# Recognition of a Macro Domain Surface by a Small Helical Binder

The target is a macro domain-containing protein from Bacillota, a member of a family best known for binding ADP-ribose. The sequence used may be one domain of a longer protein.

Target sequence: MDIRFVKGNIFELQSDAILYFIENSLLEENSKKLVEKAGERILEPLTKISGIEKGECKIIPAFNLISDYVILANLPENLKDYNKNIFKNLIYNVFCEMKKFEIHSLNIDYSFLTEKYSSEFVNLINEVIDEKSLRISDFLVFMCKS

The starting design is a 92-residue helical minibinder.

Starting design: MSILKKFGISMEKLIKLTIKQLKKMGMDKDAKELQKRYNEYKKAKKENKSEKKIKETKRQNEKELKESLLLLAIYKGLNSSEEAVRFLLENQ

Predicted starting complex, target first:
């Protein structure tokens, strides 16, 4: 696996998929920016997938985005105690979706995650890569600094 | 697209099956968009447009097909694009 830190936002950098974070609040409120960037066609699949539990991810078409797919992920509130395992399971689930859909590159919002969790989240991602033997995978992860 | 090799199916046949299924599901906008992208690619090839233009229309067509297969999977409760293609072949 190759992890690269780049300038830009997740919507502007060419990749196979973007990782987009949502909360348990109203899906419409959490996805305003996504709908603005991807266009109206994304509304029906957003409604159809209904809810995403904490630690889950679900994949939808990216439509008008440069990328082909959007992976939606529901983040734990913090990285304390049990929430570290929730976050690690979420990251593993994201990599599993990448395998299922032959996604080889992913944009992650590094600035957002650093604000939310500090840089500690990077260590947890590396732990998942090691524990699941993903170092040899052909994934390219862009850590986007906006 | 590796999915074409896995199932031994042409892009043309897969697109036609996908459009037919999307129409059956009342997803006419999505079916129309896939038809449009396919027609643009076919036109660029038939008219011997530049290599850049043919490559771009091909990329857009493949993107729309990938998106359509994912929509099918979401709406039918399937777990992958491979399962969506299997569904299409079984329900011709």
């Amino acid at each position: 696996m190759d992890i690269r830190f780049v300038k830009g936002n997740i919507f502007e950098l060419q990749s196979d998929a973007i990782l987009y974070f949502i909360e348990n609040s109203l899906l419409e409120e959490n996805s305003k920016k996504l709908v603005e960037k991807a266009g109206e066609r994304i509304l029906e699949p957003l409604t159809k997938i209904s809810g995403i539990e904490k630690g889950e991810c679900k994949i939808i078409p990216a439509f008008n985005l440069i990328s082909d797919y959007v992976i939606l992920a529901n983040l734990p509130e913090n990285l304390k105690d049990y929430n570290k395992n929730i976050f690690k399971n979420l990251i593993y689930n994201v990599f599993c979706e990448m395998k299922k859909f032959e996604i080889h590159s992913l944009n992650i919002d590094y600035s957002f995650l650093t604000e939310k969790y500090s840089s500690e989240f990077v260590n947890l991602i590396n732990e998942v890569i090691d524990e699941k033997s993903l170092r040899i995978s052909d994934f390219l992860v862009f850590m986007c600094k906006s | 697209m590796s999915i074409l090799k896995k199932f031994g199916i042409s892009m043309e046949k897969l697109i036609k099956l996908t459009i037919k299924q999307l129409k059956k599901m009342g997803m006419d906008k999505d079916a129309k968009e896939l038809q449009k992208r396919y027609n643009e690619y076919k036109k660029a090839k038939k008219e011997n447009k530049s290599e850049k233009k043919i490559k771009e229309t091909k990329r857009q067509n493949e993107k729309e097909l990938k998106e359509s297969l994912l929509l099918l999977a979401i709406y039918k409760g399937l777990n992958s694009s491979e399962e969506a293609v299997r569904f299409l072949l079984e329900n011709q």

No laboratory measurement is involved: the structures, and every effect on binding, are computed by a structure prediction model that scores the interface.

The binder's fourth helix does most of the work. Its L70, L71 and I74 cover a greasy strip of the target that includes I59, I60, P61, F63 and F101. Charged residues surround this strip. Binder D30 and E64 form salt bridges with target R41, binder K66 pairs with target D68, and binder K6, on the first helix, pairs with target E102. Binder K63 and E67 hydrogen-bond through their side chains to the backbone of the target loop around F63. Binder Y75 lies against target K48.

## 1. E to R at position 67

In the starting design, E67 on the fourth helix packs against target P61 and F63 and hydrogen-bonds to the backbone of F63. The replacement reverses its charge.

The replacement is predicted to render the binder less potent at binding the target, so the starting design remains the parent. R67 still touches P61 but now sits near target R41, and K63 gives up its bond to the F63 backbone for a salt bridge with D68. Repulsion between two positive charges is a likely reason.

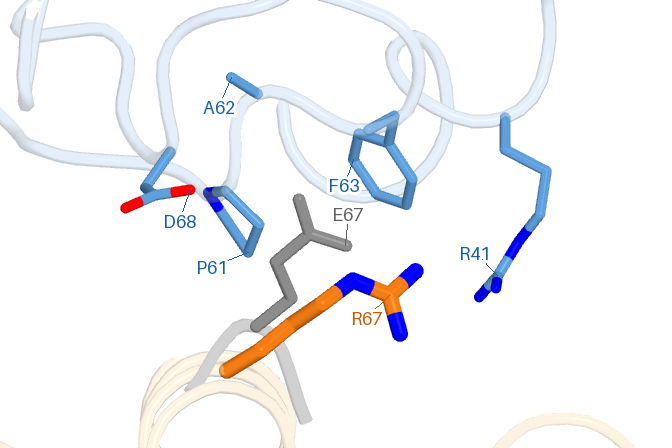
E to R at position 67, with the old side chain gray, the new one orange, and target residues R41, P61, A62, F63 and D68 blue. In every panel, a dashed line is a polar contact in that particular model; the discussion ignores those that don't recur across predictions.

## 2. K to A at position 6, E to R at position 67, L to F at position 70

Three replacements come together. In the parent, K6 forms a salt bridge with target E102, E67 contacts P61 and F63, and L70 reaches I59, I60, P61, Y69 and F101.

On the target: probable severe impairment. The parent is kept. The model does not place any of the three new side chains reliably, so the contacts cannot explain the result or divide it among the replacements.

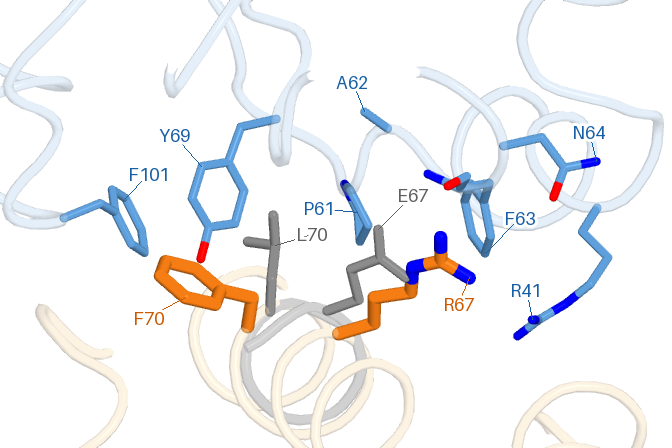
L to F at position 70 and E to R at position 67, near target residues R41, P61, A62, F63, N64, Y69 and F101.

## 3. E to R at position 33, K to R at position 63, E to K at position 67

In the parent, E33 on the third helix lies against target R41, K63 hydrogen-bonds to the backbone of F63, L65 and S67, and E67 contacts P61 and F63.

Predicted call: much worse. The parent does not change. R63 and K67 both form salt bridges with target D68, but R33 faces target R41 with like charge, and the salt bridge between binder E64 and R41 is lost. Too much positive charge near R41 may be to blame, though the three replacements cannot be separated.

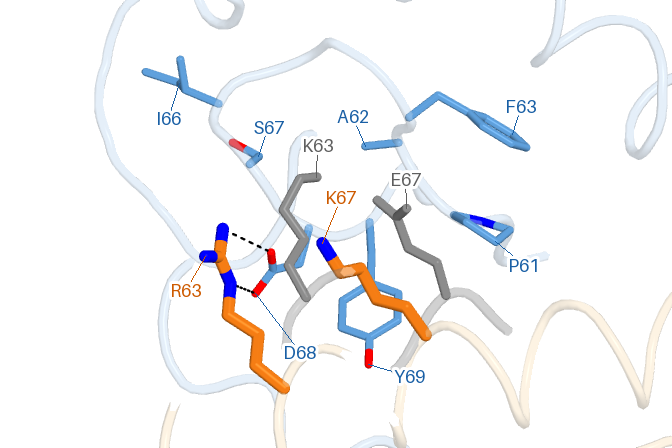
E to K at position 67 and K to R at position 63, near target residues P61, A62, F63, I66, S67, D68 and Y69.

## 4. L to Y at position 70

L70 sits at the center of the greasy contact, touching target I59, I60, P61, Y69 and F101. Tyrosine is larger and carries a hydroxyl group.

This replacement is predicted to render the binder far less potent at binding the target, and the parent stands. The new side chain has no reliable placement, so its contacts are unknown. The ring may simply be too bulky for the space leucine fills.

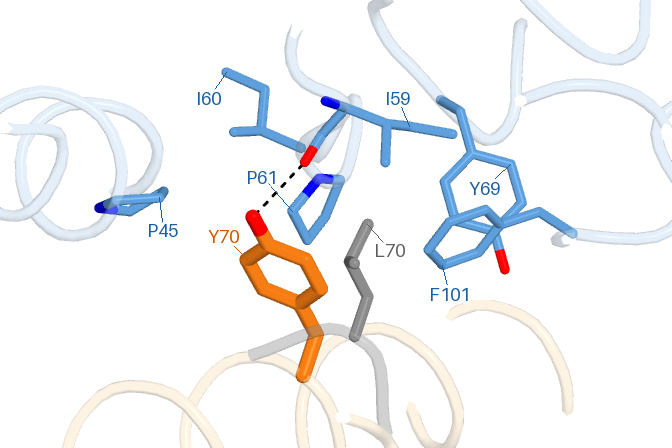
L to Y at position 70, near target residues P45, I59, I60, P61, Y69 and F101.

## 5. E to W at position 64

E64 on the fourth helix forms a salt bridge with target R41. Tryptophan offers a broad aromatic surface but no charge.

On the target: probable severe impairment, and the parent is retained. W64 does lie against R41, but the salt bridge is gone and binder E33 no longer touches that arginine. Stacking on R41 probably does not repay the lost charge pairing.

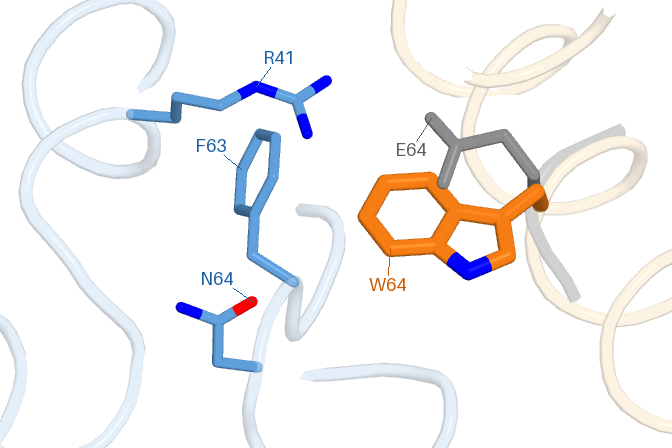
E to W at position 64, near target residues R41, F63 and N64.

## 6. D to F at position 30

D30 on the third helix forms a salt bridge with target R41, although target E44, also negative, is close by. Phenylalanine removes both the attraction and the repulsion.

Predicted call: worse. The parent holds its place. F30 packs against R41, E44 and F63 of the target, a wider contact than before, while E33 loses its touch on R41. The missing negative charge opposite R41 is the likelier cause.

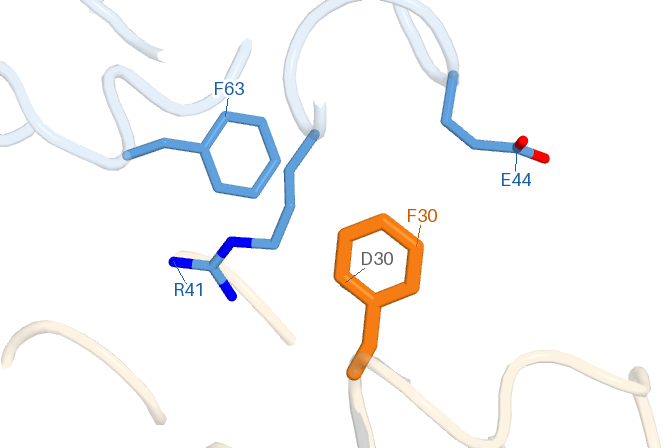
D to F at position 30, near target residues R41, E44 and F63.

## 7. Y to H at position 75

Y75, near the end of the fourth helix, packs on target K48. Histidine keeps an aromatic ring but makes it smaller and more polar.

The replacement is predicted to render the binder more potent at binding the target, and this design becomes the parent. H75 still packs on K48 and adds a hydrogen bond to target E44. A polar ring probably suits this acidic neighbor better.

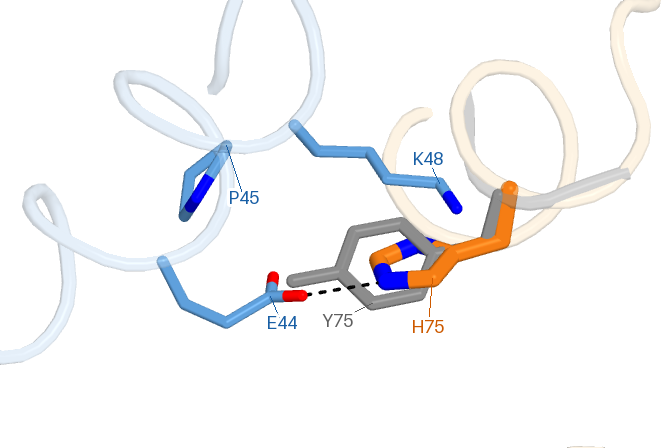
Y to H at position 75, near target residues E44, P45 and K48.

## 8. D to N at position 30

In the new parent, D30 keeps its salt bridge with target R41. Asparagine has nearly the same shape but no charge.

On the target: probable impairment, so the parent with H75 is kept. N30 hydrogen-bonds to both R41 and E44, and H75 now also packs on E44. The extra contact does not seem to make up for the lost charge, in keeping with the phenylalanine result here.

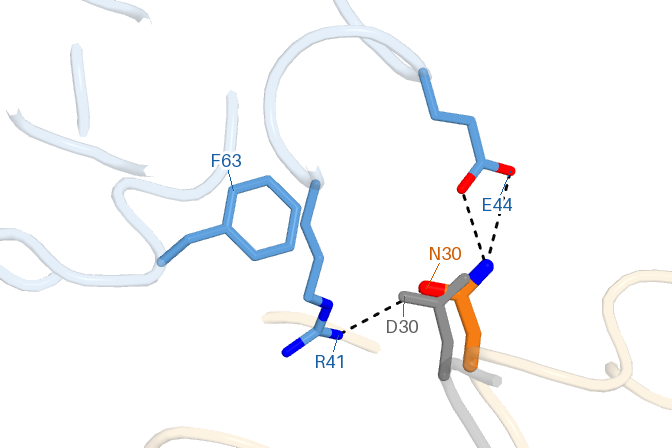
D to N at position 30, near target residues R41, E44 and F63.

## 9. K to P at position 66

K66 on the fourth helix forms a salt bridge with target D68 and packs on target Y69. Proline is short, uncharged and poorly suited to the middle of a helix.

Predicted call: much worse, with no change of parent. P66 keeps only a faint contact with Y69. Loss of the positive charge opposite D68 is a plausible reason, but strain in the helix could contribute.

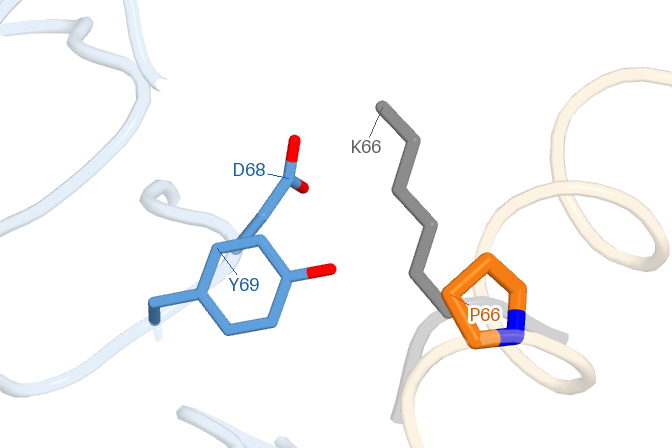
K to P at position 66, near target residues D68 and Y69.

## 10. L to F at position 70

L70 still reaches target I59, I60, P61, Y69 and F101. Phenylalanine, here on its own, is larger but just as greasy.

It is predicted to render the binder far less potent at binding the target, and the parent remains. F70 touches only I60 and P61, and its neighbors shift: K66 leaves Y69 and L71 leaves P61. As with tyrosine, the ring is probably too large for this position.

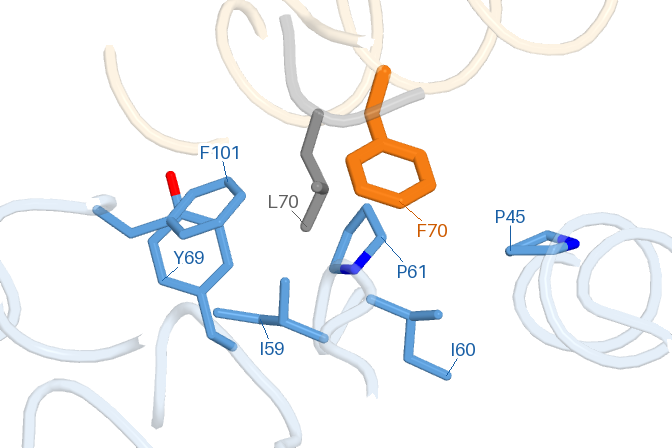
L to F at position 70, near target residues P45, I59, I60, P61, Y69 and F101.

## 11. A to V at position 73

A73 lies on the fourth helix but has no steady contact with the target. Valine adds a little greasy bulk.

On the target: probable improvement. This design, which also carries H75, is the new parent. V73 packs on target F101 and I74 gains contact with I49, while L71 loses F63. The new nonpolar contact with F101 is the likely benefit.

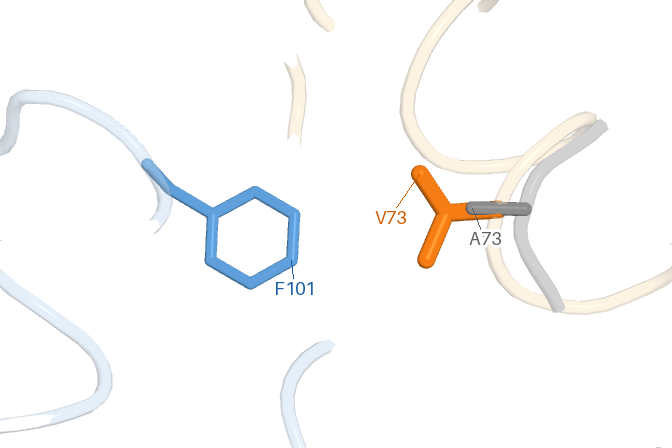
A to V at position 73, near target residue F101.

## 12. E to Y at position 67

In the parent, E67 packs on target P61 and F63 and bonds to the F63 backbone. Tyrosine trades its charge for a large ring with a hydroxyl group.

Predicted call: no real difference, so the parent is not replaced. Y67 packs on P61, F63, D68 and Y69 and bonds to the backbone of D68. Meanwhile, K63 loses its bonds to the backbone of F63 and L65, and S2 loses its bond to E102. The wider aromatic contact may offset these losses.

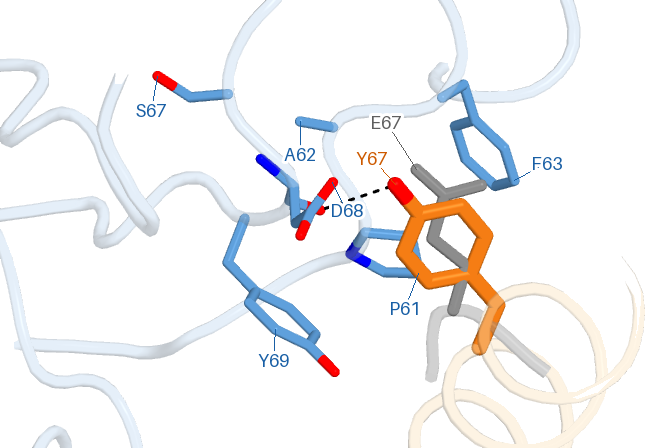
E to Y at position 67, near target residues P61, A62, F63, S67, D68 and Y69.

## 13. E to R at position 67

The charge reversal of the first design returns, now in a parent carrying V73 and H75. E67 has the same contacts as before.

The replacement is predicted to render the binder less potent at binding the target, and the parent carries on. R67 keeps the packing on P61 and F63 and the bond to the F63 backbone, but lies near target R41, while K63 trades its backbone bonds for a salt bridge with D68. Like charge beside R41 again fits the result.

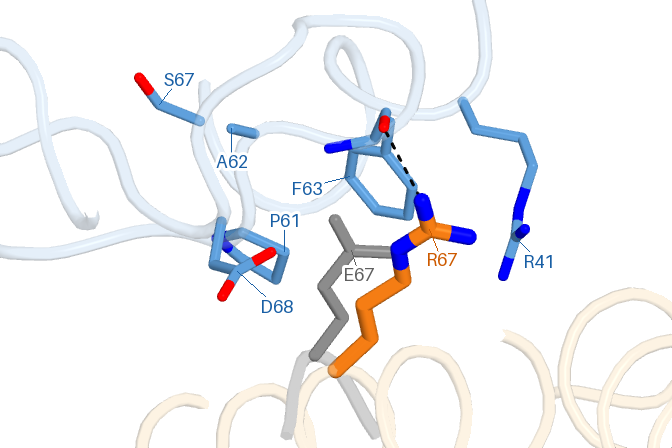
E to R at position 67 in the later parent, near target residues R41, P61, A62, F63, S67 and D68.

## 14. M to Y at position 27, L to F at position 70, S to W at position 80

M27 and S80 are loop residues with only light contacts in the parent, M27 with target E44 and S80 with K100 and F101. L70 makes its usual broad greasy contact.

On the target: probable severe impairment, and the parent stays. None of the new side chains is placed reliably. Phenylalanine at position 70 fared as badly alone, but the shares of the other two are unknown.

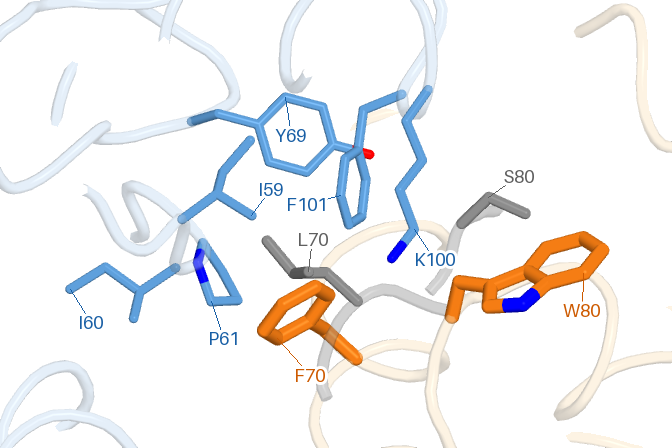
L to F at position 70 and S to W at position 80, near target residues I59, I60, P61, Y69, K100 and F101.

## 15. S to E at position 81

S81, at the start of the fifth helix, lightly touches target Y69, K100 and F101. Glutamate is longer and negatively charged.

Predicted call: worse, leaving the parent in place. E81 hydrogen-bonds to Y69 and packs on F101, although K66 loses its contact with Y69. On balance, these contacts do not explain the decline.

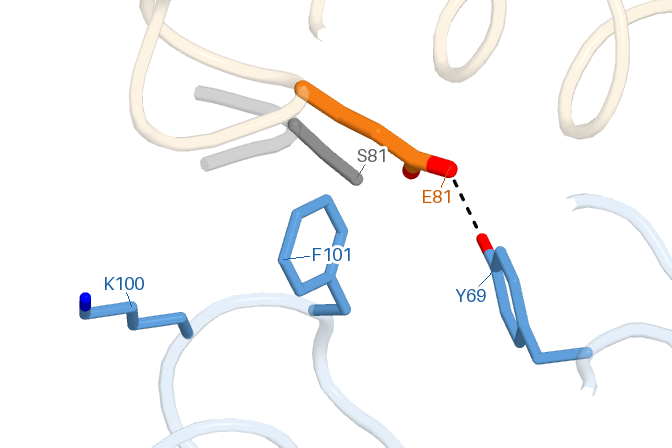
S to E at position 81, near target residues Y69, K100 and F101.

## 16. S to M at position 2, I to F at position 3, L to A at position 70

On the first helix, S2 hydrogen-bonds to target E102, while I3 has no steady contact with the target. L70 touches I59, I60, P61, Y69 and F101.

Together, the replacements are predicted to render the binder more potent at binding the target, and this design becomes the parent. M2 packs on E102 and bonds to it through its own backbone, and F3 packs there too. A70 keeps only P61 and Y69, while S81 gains a backbone bond to K100 and packs on F101. New contacts elsewhere may outweigh those lost at position 70, but no single replacement can be credited.

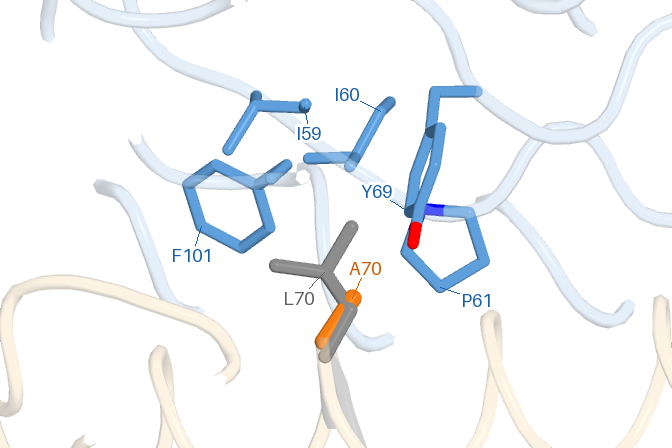
L to A at position 70, near target residues I59, I60, P61, Y69 and F101.

## 17. N to T at position 79

N79, in the loop after the fourth helix, only grazes target K100 and F101. Threonine is similar in size and also polar.

On the target: probable wash, and the parent is unchanged. T79 grazes the same two residues, and K63 loses its packing on D68. So slight a contact probably leaves little to gain or lose.

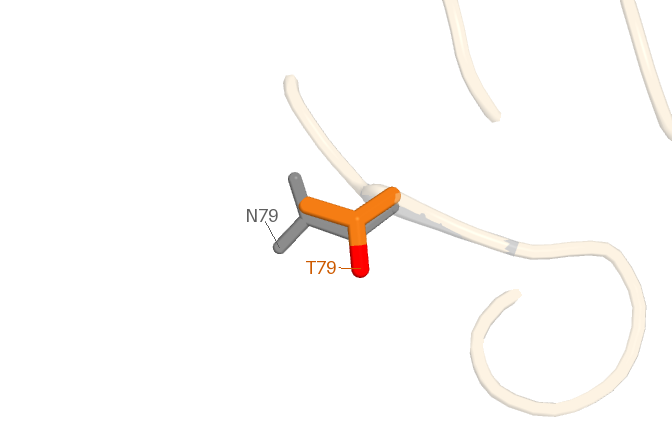
N to T at position 79, where no target residue is close enough to be drawn.

## 18. L to M at position 71

L71 on the fourth helix packs on target P45, P61 and F63. Methionine is also nonpolar and of similar size, but more flexible.

Predicted call: no real difference, so the parent is kept. M71 holds P45 and P61 but loses F63. The similar greasy character of the two side chains probably explains the even result.

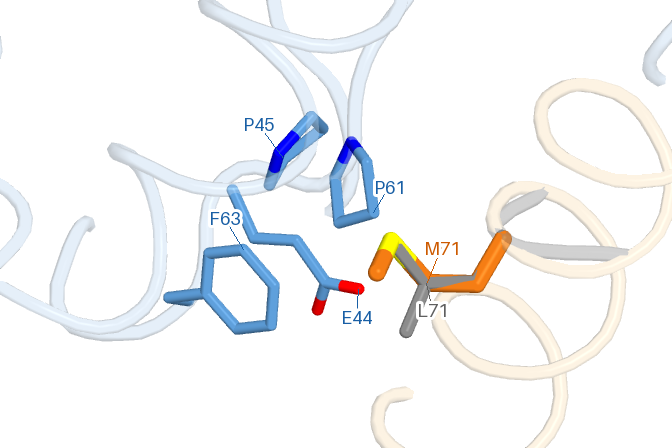
L to M at position 71, near target residues E44, P45, P61 and F63.

## The final design

The best design is the one from the sixteenth trial, with M2, F3, A70, V73 and H75. It is predicted to bind far better than the starting design, and the model is confident in its interface.

Final design: MMFLKKFGISMEKLIKLTIKQLKKMGMDKDAKELQKRYNEYKKAKKENKSEKKIKETKRQNEKELKESLALLVIHKGLNSSEEAVRFLLENQ

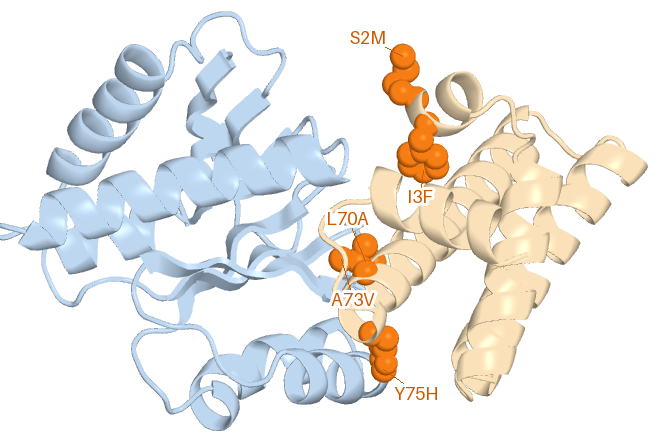
The whole final complex, with the target pale blue, the binder pale orange, and side chains that differ from the starting design shown as orange spheres.

## What this target wants from a binder

The predictions favor a fourth helix that lays nonpolar side chains along the target's greasy strip. At position 71, leucine and methionine serve equally well. Valine at 73 is favored for its contact with F101. Position 70 disfavors the large rings of phenylalanine and tyrosine; alanine is accepted there, though it was tested only alongside changes at 2 and 3.

Around the strip, charge should complement the target. R41 calls for acidic side chains at binder positions 30 and 64, where uncharged replacements lose ground even when they touch the arginine. Position 67 tolerates glutamate or tyrosine but not arginine. Lysine at 66 suits D68, although proline was the only alternative tried. Histidine at 75 is favored beside E44 and K48.

At the edges, methionine at 2 and phenylalanine at 3 look promising near E102, but only as part of a combined change. Serine is preferred to glutamate at 81, for reasons the contacts leave open. The main things to avoid are added positive charge near R41, lost negative charge opposite it, and aromatic bulk at position 70.